# Fitting an antibody to a Brochothrix MarR regulator

The target was a MarR family transcriptional regulator from Brochothrix: MTLDQQLCFTVHKLARQFDQLYRPILTKHAITYPQYLVLLVLWKNDRLTVTEIGNQLKLDSGTLSPMLKRMEKSELIVRKRALTDERRVVIALSDTGRALEEALKNDVADCFAAFKLPVTKESEILIKLNELSKLLNEGSLKNE

The starting antibody Fv, with heavy chain (HC) and light chain (LC) each numbered sequentially, was: VH: EVQLVESGGGLVQPGGSLRLSCAASGYTIKKHFMHWVRQAPGKGLEWIGEIYSRADFTNYADSVKGRFTISADTSKNTAYLQMNSLRAEDTAVYYCARDSPGSAFDYWGQGTLVTVSS VL: DIQMTQSPSSLSASVGDRVTITCRASQSVRRYLHWYQQKPGKAPKLLIKYASKLESGVPSRFSGSRSGTDFTLTISSLQPEDFATYYCQQSNSYPYTFGQGTKVEIK

Computed backbone of the complex, before any changes:
């Protein structure tokens, strides 16, 4: 197995491990992992267009719009549509969606505290993962 | 410390024009929806429109659509209400108000009176 | 447009009284209903958002509730500073609409 194939397999395995780790936390709050990712985006910068959310999550509007509709039905978000330009839809957190930030971040922090990972090791891992992400993004731009 | 201050109200003839200003301080208008709400003397409240300048987003009530235009100058942290083809029924105190999550209006200006009379 | 119908239009009450104001939406607004207090010559002040959530700095004698399309603002023990006009406002659908107001006066 080449180094590239080992990296791909390792990243995929880590993504599945994080999904499994988050499942009991997210089920407690009746949200799915993709919905949690939307909330992470909005908690950082609220009041974004559907396109802006999609760009950050690497999702097209066909995938994102049905998920946002379900999140609106659950009162996690509010969708504002411009009457003069129906393409303009702004997504904002509801009061419920805003309130989940603290509860979910606390639950996640509690989960990660159990791993007893030293701060220096955590930082080193994060730096290396961000370096890999940057390399992959630049390679993707060249192949496009 | 959030403050909204309206200005530019006054007496205008029917068919005339007037521009109101809403100067904001204590927050950045580019990051929030802002609304205009009016109140005719002795009457209730009427929502007339909103702006979210980050997304070039405006909406208007039918009663003012086509006659009123909401704009913003983010460098001055100020929103504007351009009122054209004014009618007697546009006589009101005009408020600007800040949107909070779910479009409750948490901060209001003091209001500016517009009187449309010959 | 969603019509918001308040009742009563006005009421007279004494300090210490329990006051109840209702607001009916012409169709579902879910919980996107908010209550405001307005004193003469002043801008409205947000009291309650999302039907029942008290805004910061608002006294606990104010409360809100929802039953379907019917919403209630309650003042458990009226104080002198509570004599004002109260408005409900929906933000579920454009255009956003207000009730016609309820004036609470000294008896």
């Amino acid at each position: 197995m080449t180094l590239d194939q080992q990296l791909c397999f390792t990243v995929h395995k880590l993504a599945r491990q994080f999904d499994q780790l988050y499942r009991p936390i997210l089920t407690k709050h009746a949200i799915t992992y993709p919905q949690y990712l939307v909330l992470l985006v909005l908690w950082k910068n609220d009041r974004l267009t559907v396109t802006e959310i999609g760009n950050q999550l690497k999702l097209d509007s066909g995938t994102l719009s049905p998920m946002l509709k379900r999140m609106e039905k659950s009162e996690l978000i509010v969708r504002k549509r411009a009457l003069t330009d129906e393409r303009r839809v702004v997504i904002a957190l509801s009061d419920t969606g805003r309130a989940l930030e603290e509860a979910l971040k606390n639950d996640v922090a509690d989960c990660f505290a159990a791993f007893k990972l030293p701060v220096t090791k955590e930082s080193e891992i994060l730096i290396k993962l961000n370096e890999l992400s940057k390399l992959l993004n630049e390679g993707s731009l060249k192949n496009e | 410390e959030v403050q909204l201050v309206e200005s530019g109200g006054g007496l205008v003839q029917p068919g005339g024009s007037l521009r109101l200003s809403c100067a904001a301080s204590g927050y950045t208008i580019k990051k929030h929806f802002m609304h205009w709400v009016r109140q005719a003397p002795g009457k209730g409240l009427e929502w007339i429109g909103e702006i979210y300048s980050r997304a070039d987003f405006t909406n208007y009530a039918d009663s003012v659509k086509g006659r009123f235009t909401i704009s913003a100058d983010t460098s001055k942290n100020t929103a504007y209400l351009q009122m054209n083809s004014l009618r007697a029924e546009d006589t009101a105190v005009y408020y600007c108000a800040r949107d909070s999550p779910g479009s409750a209006f948490d901060y209001w200006g003091q209001g500016t009176l517009v009187t449309v009379s010959s | 447009d969603i019509q918001m119908t308040q009742s009563p239009s006005s009421l007279s009450a004494s300090v210490g009284d329990r006051v109840t104001i209702t607001c009916r939406a012409s169709q579902s607004v879910r919980r996107y209903l908010h209550w405001y207090q307005q004193k003469p010559g002043k801008a409205p002040k947000l009291l309650i958002k999302y039907a029942s959530k008290l805004e910061s700095g608002v006294p606990s004698r104010f409360s809100g509730s929802r039953s379907g399309t019917d919403f209630t603002l309650t003042i458990s023990s009226l104080q002198p500073e509570d004599f004002a006009t109260y408005y409900c406002q929906q933000s579920n659908s454009y255009p956003y609409t207000f009730g016609q107001g309820t004036k609470v006066e000294i008896k």

All structures and binding effects described here were computed, not measured.

## Around target D95, V78 and L83

The first trial combined HC P101F + LC R30Y. HC P101, in CDR-H3, only grazed target L93, S94 and D95, while LC R30, in CDR-L1, hydrogen-bonded to the backbone of target E72. The predicted consequence was greatly weakened binding relative to the starting design. The variant could not be placed confidently on the target, so its contacts were unknown. A phenyl ring may have been too bulky for the proline's space, or tyrosine may have failed to reproduce arginine's hydrogen bond.

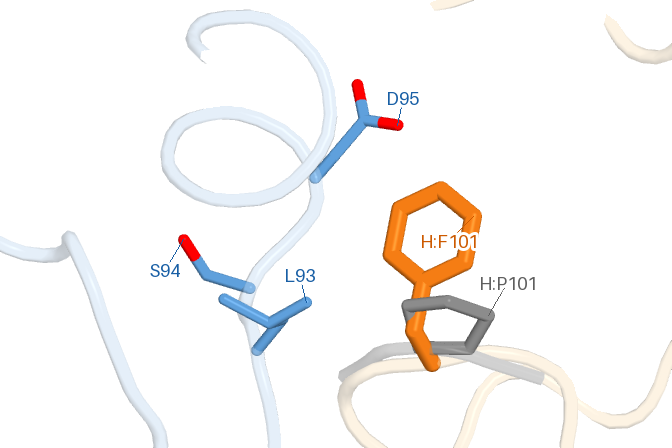
HC P101F is laid onto the earlier design's pose near target L93, S94 and D95, with the old side chain gray, the new one orange and target residues blue. Only one of the repeated predictions is pictured each time, with dashes for its possible hydrogen bonds; a bond that most other predictions lack is treated as absent in the text.

Next came LC Y32M + LC Y94W. LC Y32, in CDR-L1, rested against target V78, and LC Y94, in CDR-L3, against target L83. Predicted binding trailed far behind that of the best design so far, still the starting one. No reliable pose emerged. Flexible methionine may have covered the valine less well than a flat ring, or the larger tryptophan may have crowded the leucine.

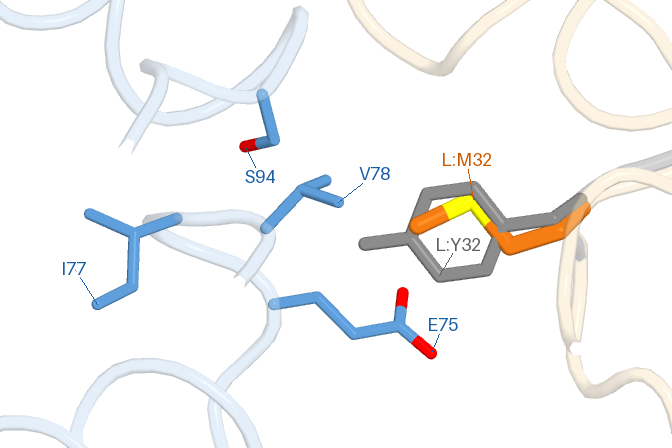
LC Y32M is overlaid on the earlier pose beside target E75, I77, V78 and S94.

The third trial made HC A55D + LC Y32R. HC A55, in CDR-H2, hydrogen-bonded through its backbone to target R88, and LC Y32 lay against target V78. Versus the best design so far, the variant was predicted to bind far worse. Its placement was uncertain. Both replacements introduced charge, which is costly if shielded from water without a partner, as might have happened to arginine beside valine.

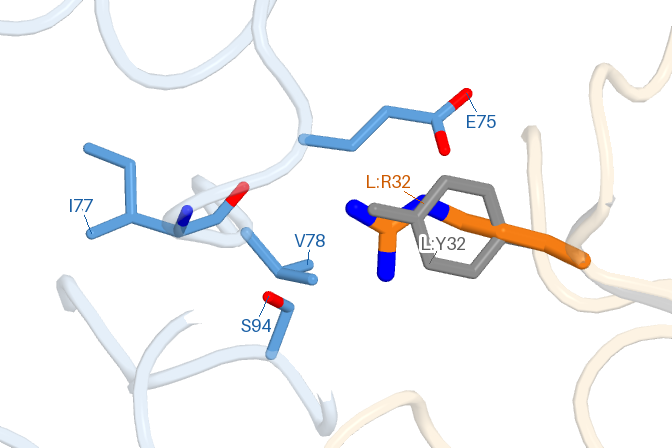
LC Y32R is superimposed on the earlier pose with target E75, I77, V78 and S94.

## Target K80 and its nonpolar neighbours

HC S103A + LC Y96R altered the surroundings of target K80, which hydrogen-bonded to HC S103 in CDR-H3 and brushed LC Y96 in CDR-L3. When the pair was introduced, the modelled complex was much weaker. No dependable structure showed why, but alanine lacks serine's hydroxyl, and arginine could have repelled the lysine or competed for its salt-bridge partners, HC E50 and HC D99.

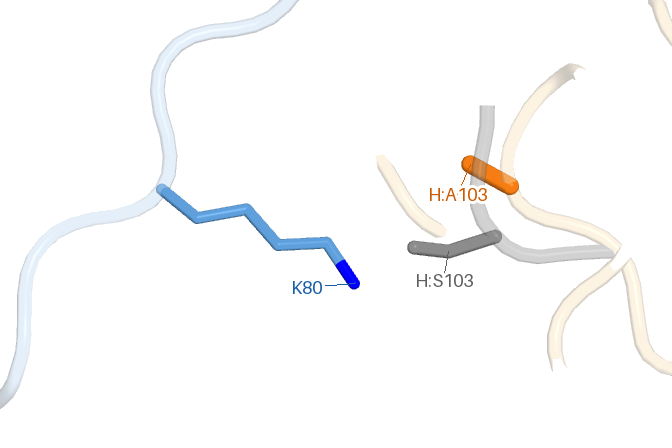
HC S103A is laid onto the earlier pose next to target K80.

The fifth trial, LC Y32N + LC Y94T, exchanged the rings lying on target V78 and L83 for small polar side chains. Next to the best design so far, this variant was expected to bind far worse. It too lacked a trustworthy pose. Shorter side chains probably left those nonpolar residues poorly covered, although neither tyrosine had been replaced alone.

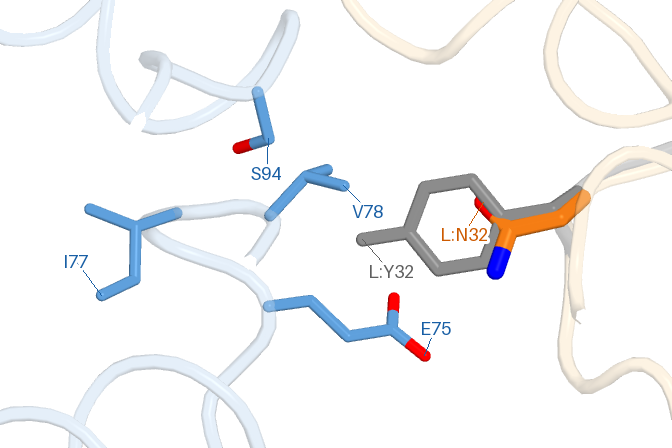
LC Y32N is overlaid on the earlier pose among target E75, I77, V78 and S94.

HC F33V + HC T58V followed. HC F33, in CDR-H1, nestled against target R47, K80 and V90, whereas HC T58, in CDR-H2, scarcely reached target A82. The computed consequence was a large loss of binding, and the starting design stayed in place. The variant's position on the target was unresolved. Losing the ring seemed the likelier cause, since valine offers much less surface to the long hydrocarbon stems of arginine and lysine.

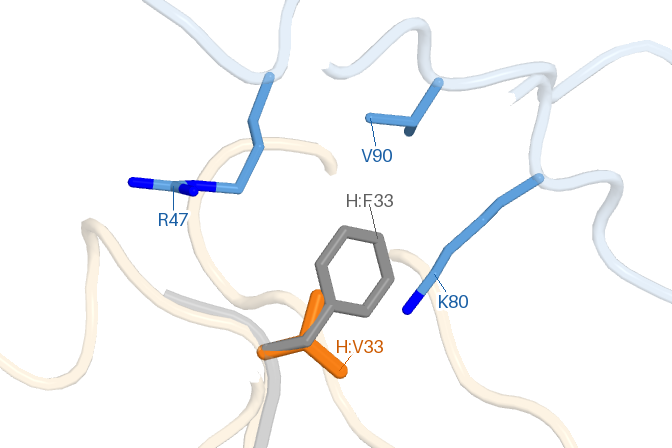
HC F33V is superimposed on the earlier pose with target R47, K80 and V90.

## Target S94 and D95

The seventh trial made a single replacement, HC P101S, at the proline that lightly touched target L93, S94 and D95. Predicted binding surpassed that of the best design so far, and the serine was carried forward. It settled against target S94 and hydrogen-bonded to target D95. Here the gain belonged to one replacement. A small hydrogen-bond donor probably suited the aspartate, to which neither proline nor the earlier phenylalanine side chain could offer such a bond.

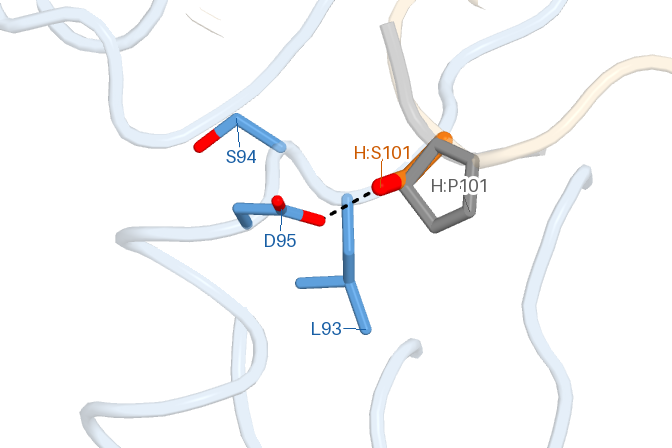
HC P101S is shown with target L93, S94 and D95.

HC A55G + LC Y50F was built on that design. HC A55 now only skimmed target T49, R88 and V90. LC Y50, in CDR-L2, lay against target S94 and D95 and hydrogen-bonded to the latter's backbone. Versus the best design so far, the pair was predicted to bind far worse. No pose could be assigned with confidence. Phenylalanine keeps the ring but loses the hydroxyl, and glycine makes a loop more flexible, so either change could have been responsible.

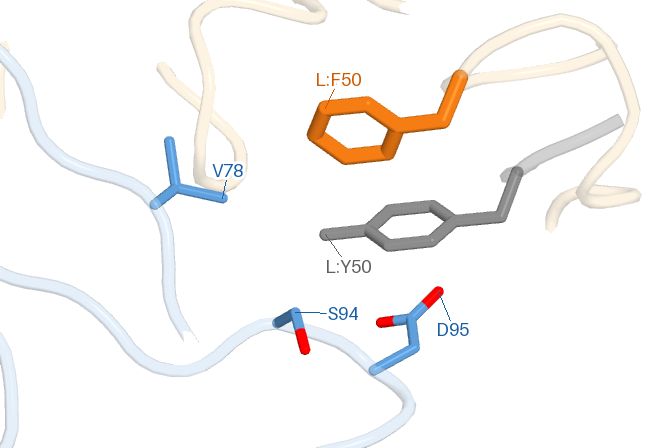
LC Y50F appears beside target V78, S94 and D95.

## Around target R47 and E75

The ninth trial was HC Y52L + LC R31S. HC Y52, in CDR-H2, pressed against target R47 and V90 and hydrogen-bonded to that arginine's backbone. LC R31, in CDR-L1, leaned on target E75. With both replacements introduced, the modelled complex was tighter, and both were kept.

HC L52 retained the packing without the hydrogen bond, and LC S31 hydrogen-bonded to target E75. Nearby, HC R54 gained a hydrogen bond to the backbone of target R47, and HC A55 regained its backbone bond to target R88, while HC F57 lost its packing against target R88. The smaller leucine may have let CDR-H2 settle differently, but its contribution could not be separated from the serine's.

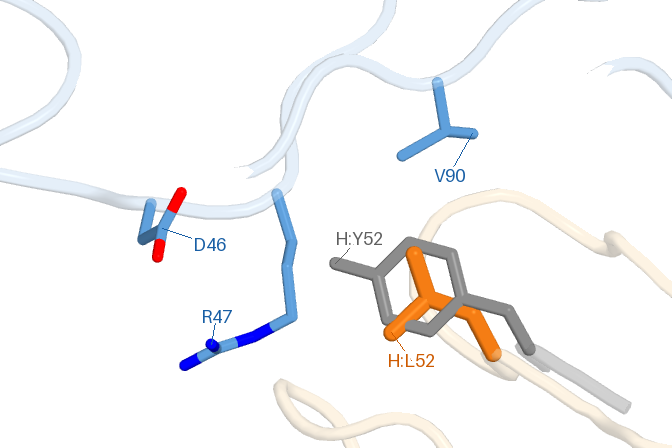
HC Y52L is shown with target D46, R47 and V90.

HC K30N + HC A104S changed residues in CDR-H1 and CDR-H3 that had no lasting contact with the target. Next to the best design so far, the variant was predicted to bind better, and both replacements were carried forward. Neither new residue touched the target consistently either, so the contacts did not explain the gain. An indirect effect on loop shape was possible.

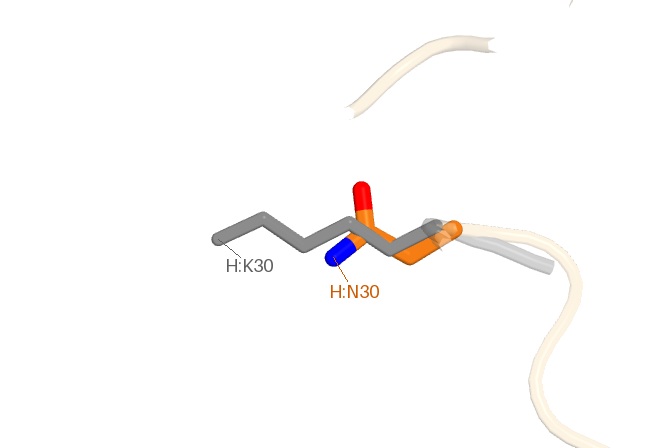
HC K30N is shown with no target residue close enough to draw.

The eleventh trial, HC F33Y + LC S31R, added a hydroxyl to the ring lying on target R47, K80 and V90, and restored arginine where serine hydrogen-bonded to target E75. The predicted consequence was much weaker binding than in the best design so far.

HC Y33 kept the same packing partners. LC R31 lay against target E75, formed salt bridges with target E75 and D95, and hydrogen-bonded to target T96, while the framework residue LC K49 lost its packing against target D95. These seemingly favorable new contacts did not account for the drop. The added hydroxyl may have been buried without a partner, or the arginine may have disturbed the arrangement around the aspartate.

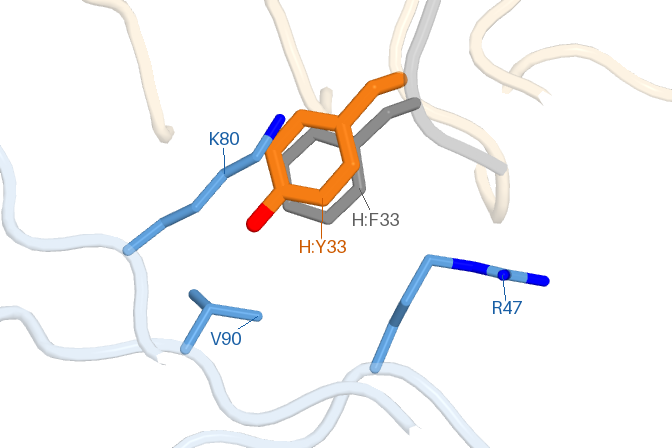
HC F33Y appears against target R47, K80 and V90.

## CDR-H2 and target K80 to V90

HC F57Q + HC N59I changed two CDR-H2 residues. HC F57 spread across target K80, R81, A82 and V90. HC N59 touched target A82 and L83 and hydrogen-bonded to the backbones of target R81 and L83. Computed binding fell far short of that of the best design so far. No credible pose was found. The pair plausibly mismatched both sites, putting a polar amide where a ring had packed and a hydrocarbon where an amide had made hydrogen bonds.

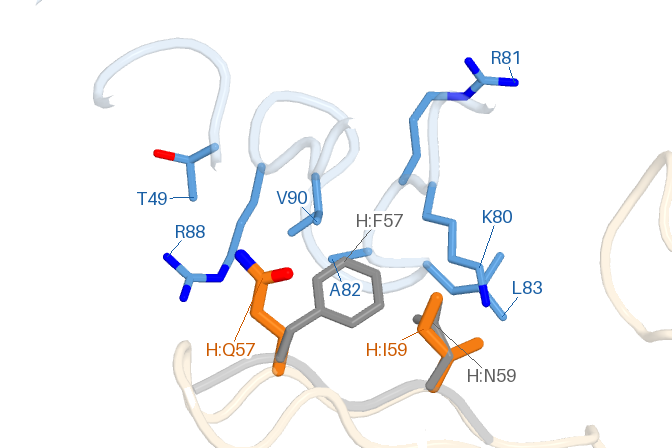
HC F57Q + HC N59I is laid onto the earlier pose near target K80, R81, A82, L83 and V90.

In HC L52Y + HC F57L, the outgoing leucine touched target R47 and V90, and the outgoing phenylalanine covered target K80, R81, A82 and V90. Versus the best design so far, this variant was expected to bind worse.

HC Y52 recovered its hydrogen bond to the backbone of target R47, but HC R54 lost its own, and HC A55 lost its bond to target R88. HC L57 reached only target R81 and A82. Reduced coverage, the loop's altered hydrogen bonding or both apparently outweighed a new bond from HC S101 to the backbone of target D95.

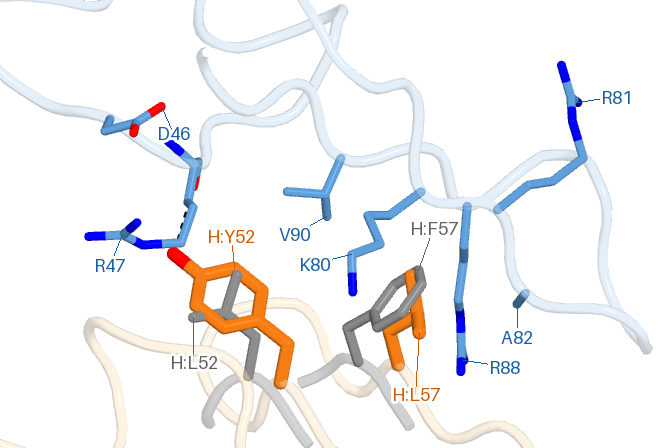
HC L52Y + HC F57L is shown with target R47, K80, R81, A82, R88 and V90.

HC A55E + HC S101P replaced the alanine whose backbone bonded to target R88 and the serine that hydrogen-bonded to target D95. When these were introduced, the modelled complex was weaker than with the best design so far.

HC E55 kept the backbone bond and touched target T49 and V90, but sat near the likewise negative target E52. HC R54 lost its salt bridge to target E52 and gained a bond to the backbone of target D46. HC P101 lay against target S94 and D95 without a hydrogen bond, LC K49 lost its packing against target D95, and LC R30 gained packing against target E75. Losing the serine probably hurt, given the seventh trial, and charge repulsion may have added to the cost.

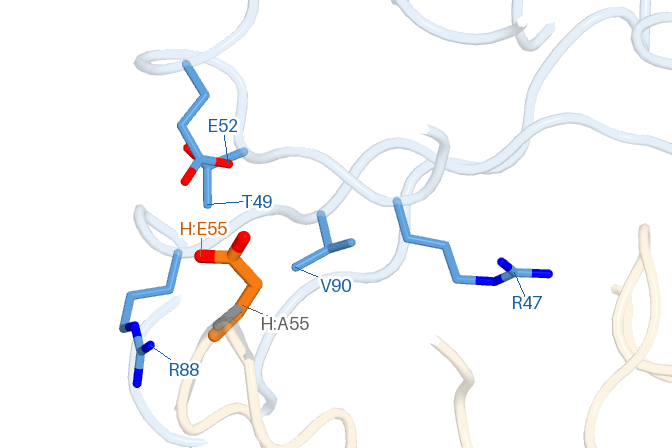
HC A55E appears among target R47, T49, E52, R88 and V90.

## The whole interface

The best design overall came from the tenth trial and carried HC K30N + HC Y52L + HC P101S + HC A104S + LC R31S. It was predicted to bind far better than the start, with moderate confidence in the modelled interface.

Its sequence was: VH: EVQLVESGGGLVQPGGSLRLSCAASGYTINKHFMHWVRQAPGKGLEWIGEILSRADFTNYADSVKGRFTISADTSKNTAYLQMNSLRAEDTAVYYCARDSSGSSFDYWGQGTLVTVSS VL: DIQMTQSPSSLSASVGDRVTITCRASQSVRSYLHWYQQKPGKAPKLLIKYASKLESGVPSRFSGSRSGTDFTLTISSLQPEDFATYYCQQSNSYPYTFGQGTKVEIK

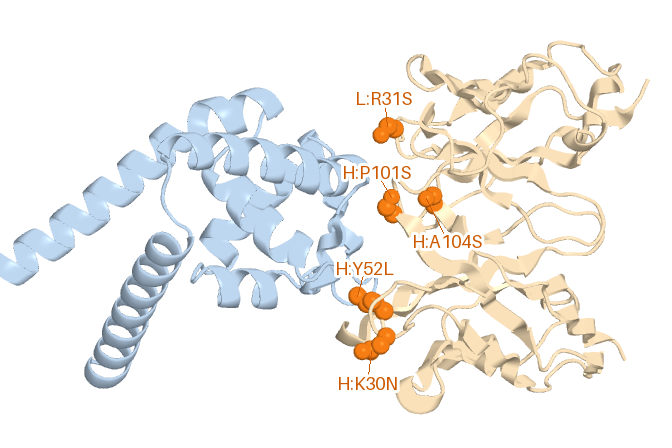
The final complex is shown with the target pale blue, the binder pale orange and side chains that differ from the start as orange spheres.

The predictions favored nonpolar cover over target R47, K80 and V90, supplied by HC F33, HC L52 and HC F57, with the lysine's charge met by HC E50, HC D99 and the hydroxyl of HC S103. They favored keeping the amide of HC N59 against the target backbone, HC R54 beside target E52, and the rings of LC Y32 and LC Y94 on target V78 and L83. The acidic target D95 suited hydrogen-bond donors and positive charges, namely HC S101, LC Y50, LC K49 and LC K53, while the small LC S31 sufficed at target E75.

Only HC P101S was tested alone, so the other preferences were less certain. With that caution, the predictions argued against shrinking or enlarging the rings that the best design retained, removing hydroxyls that bonded to target K80 or D95, putting bulk at HC position 101, and placing like charges near target K80 or E52.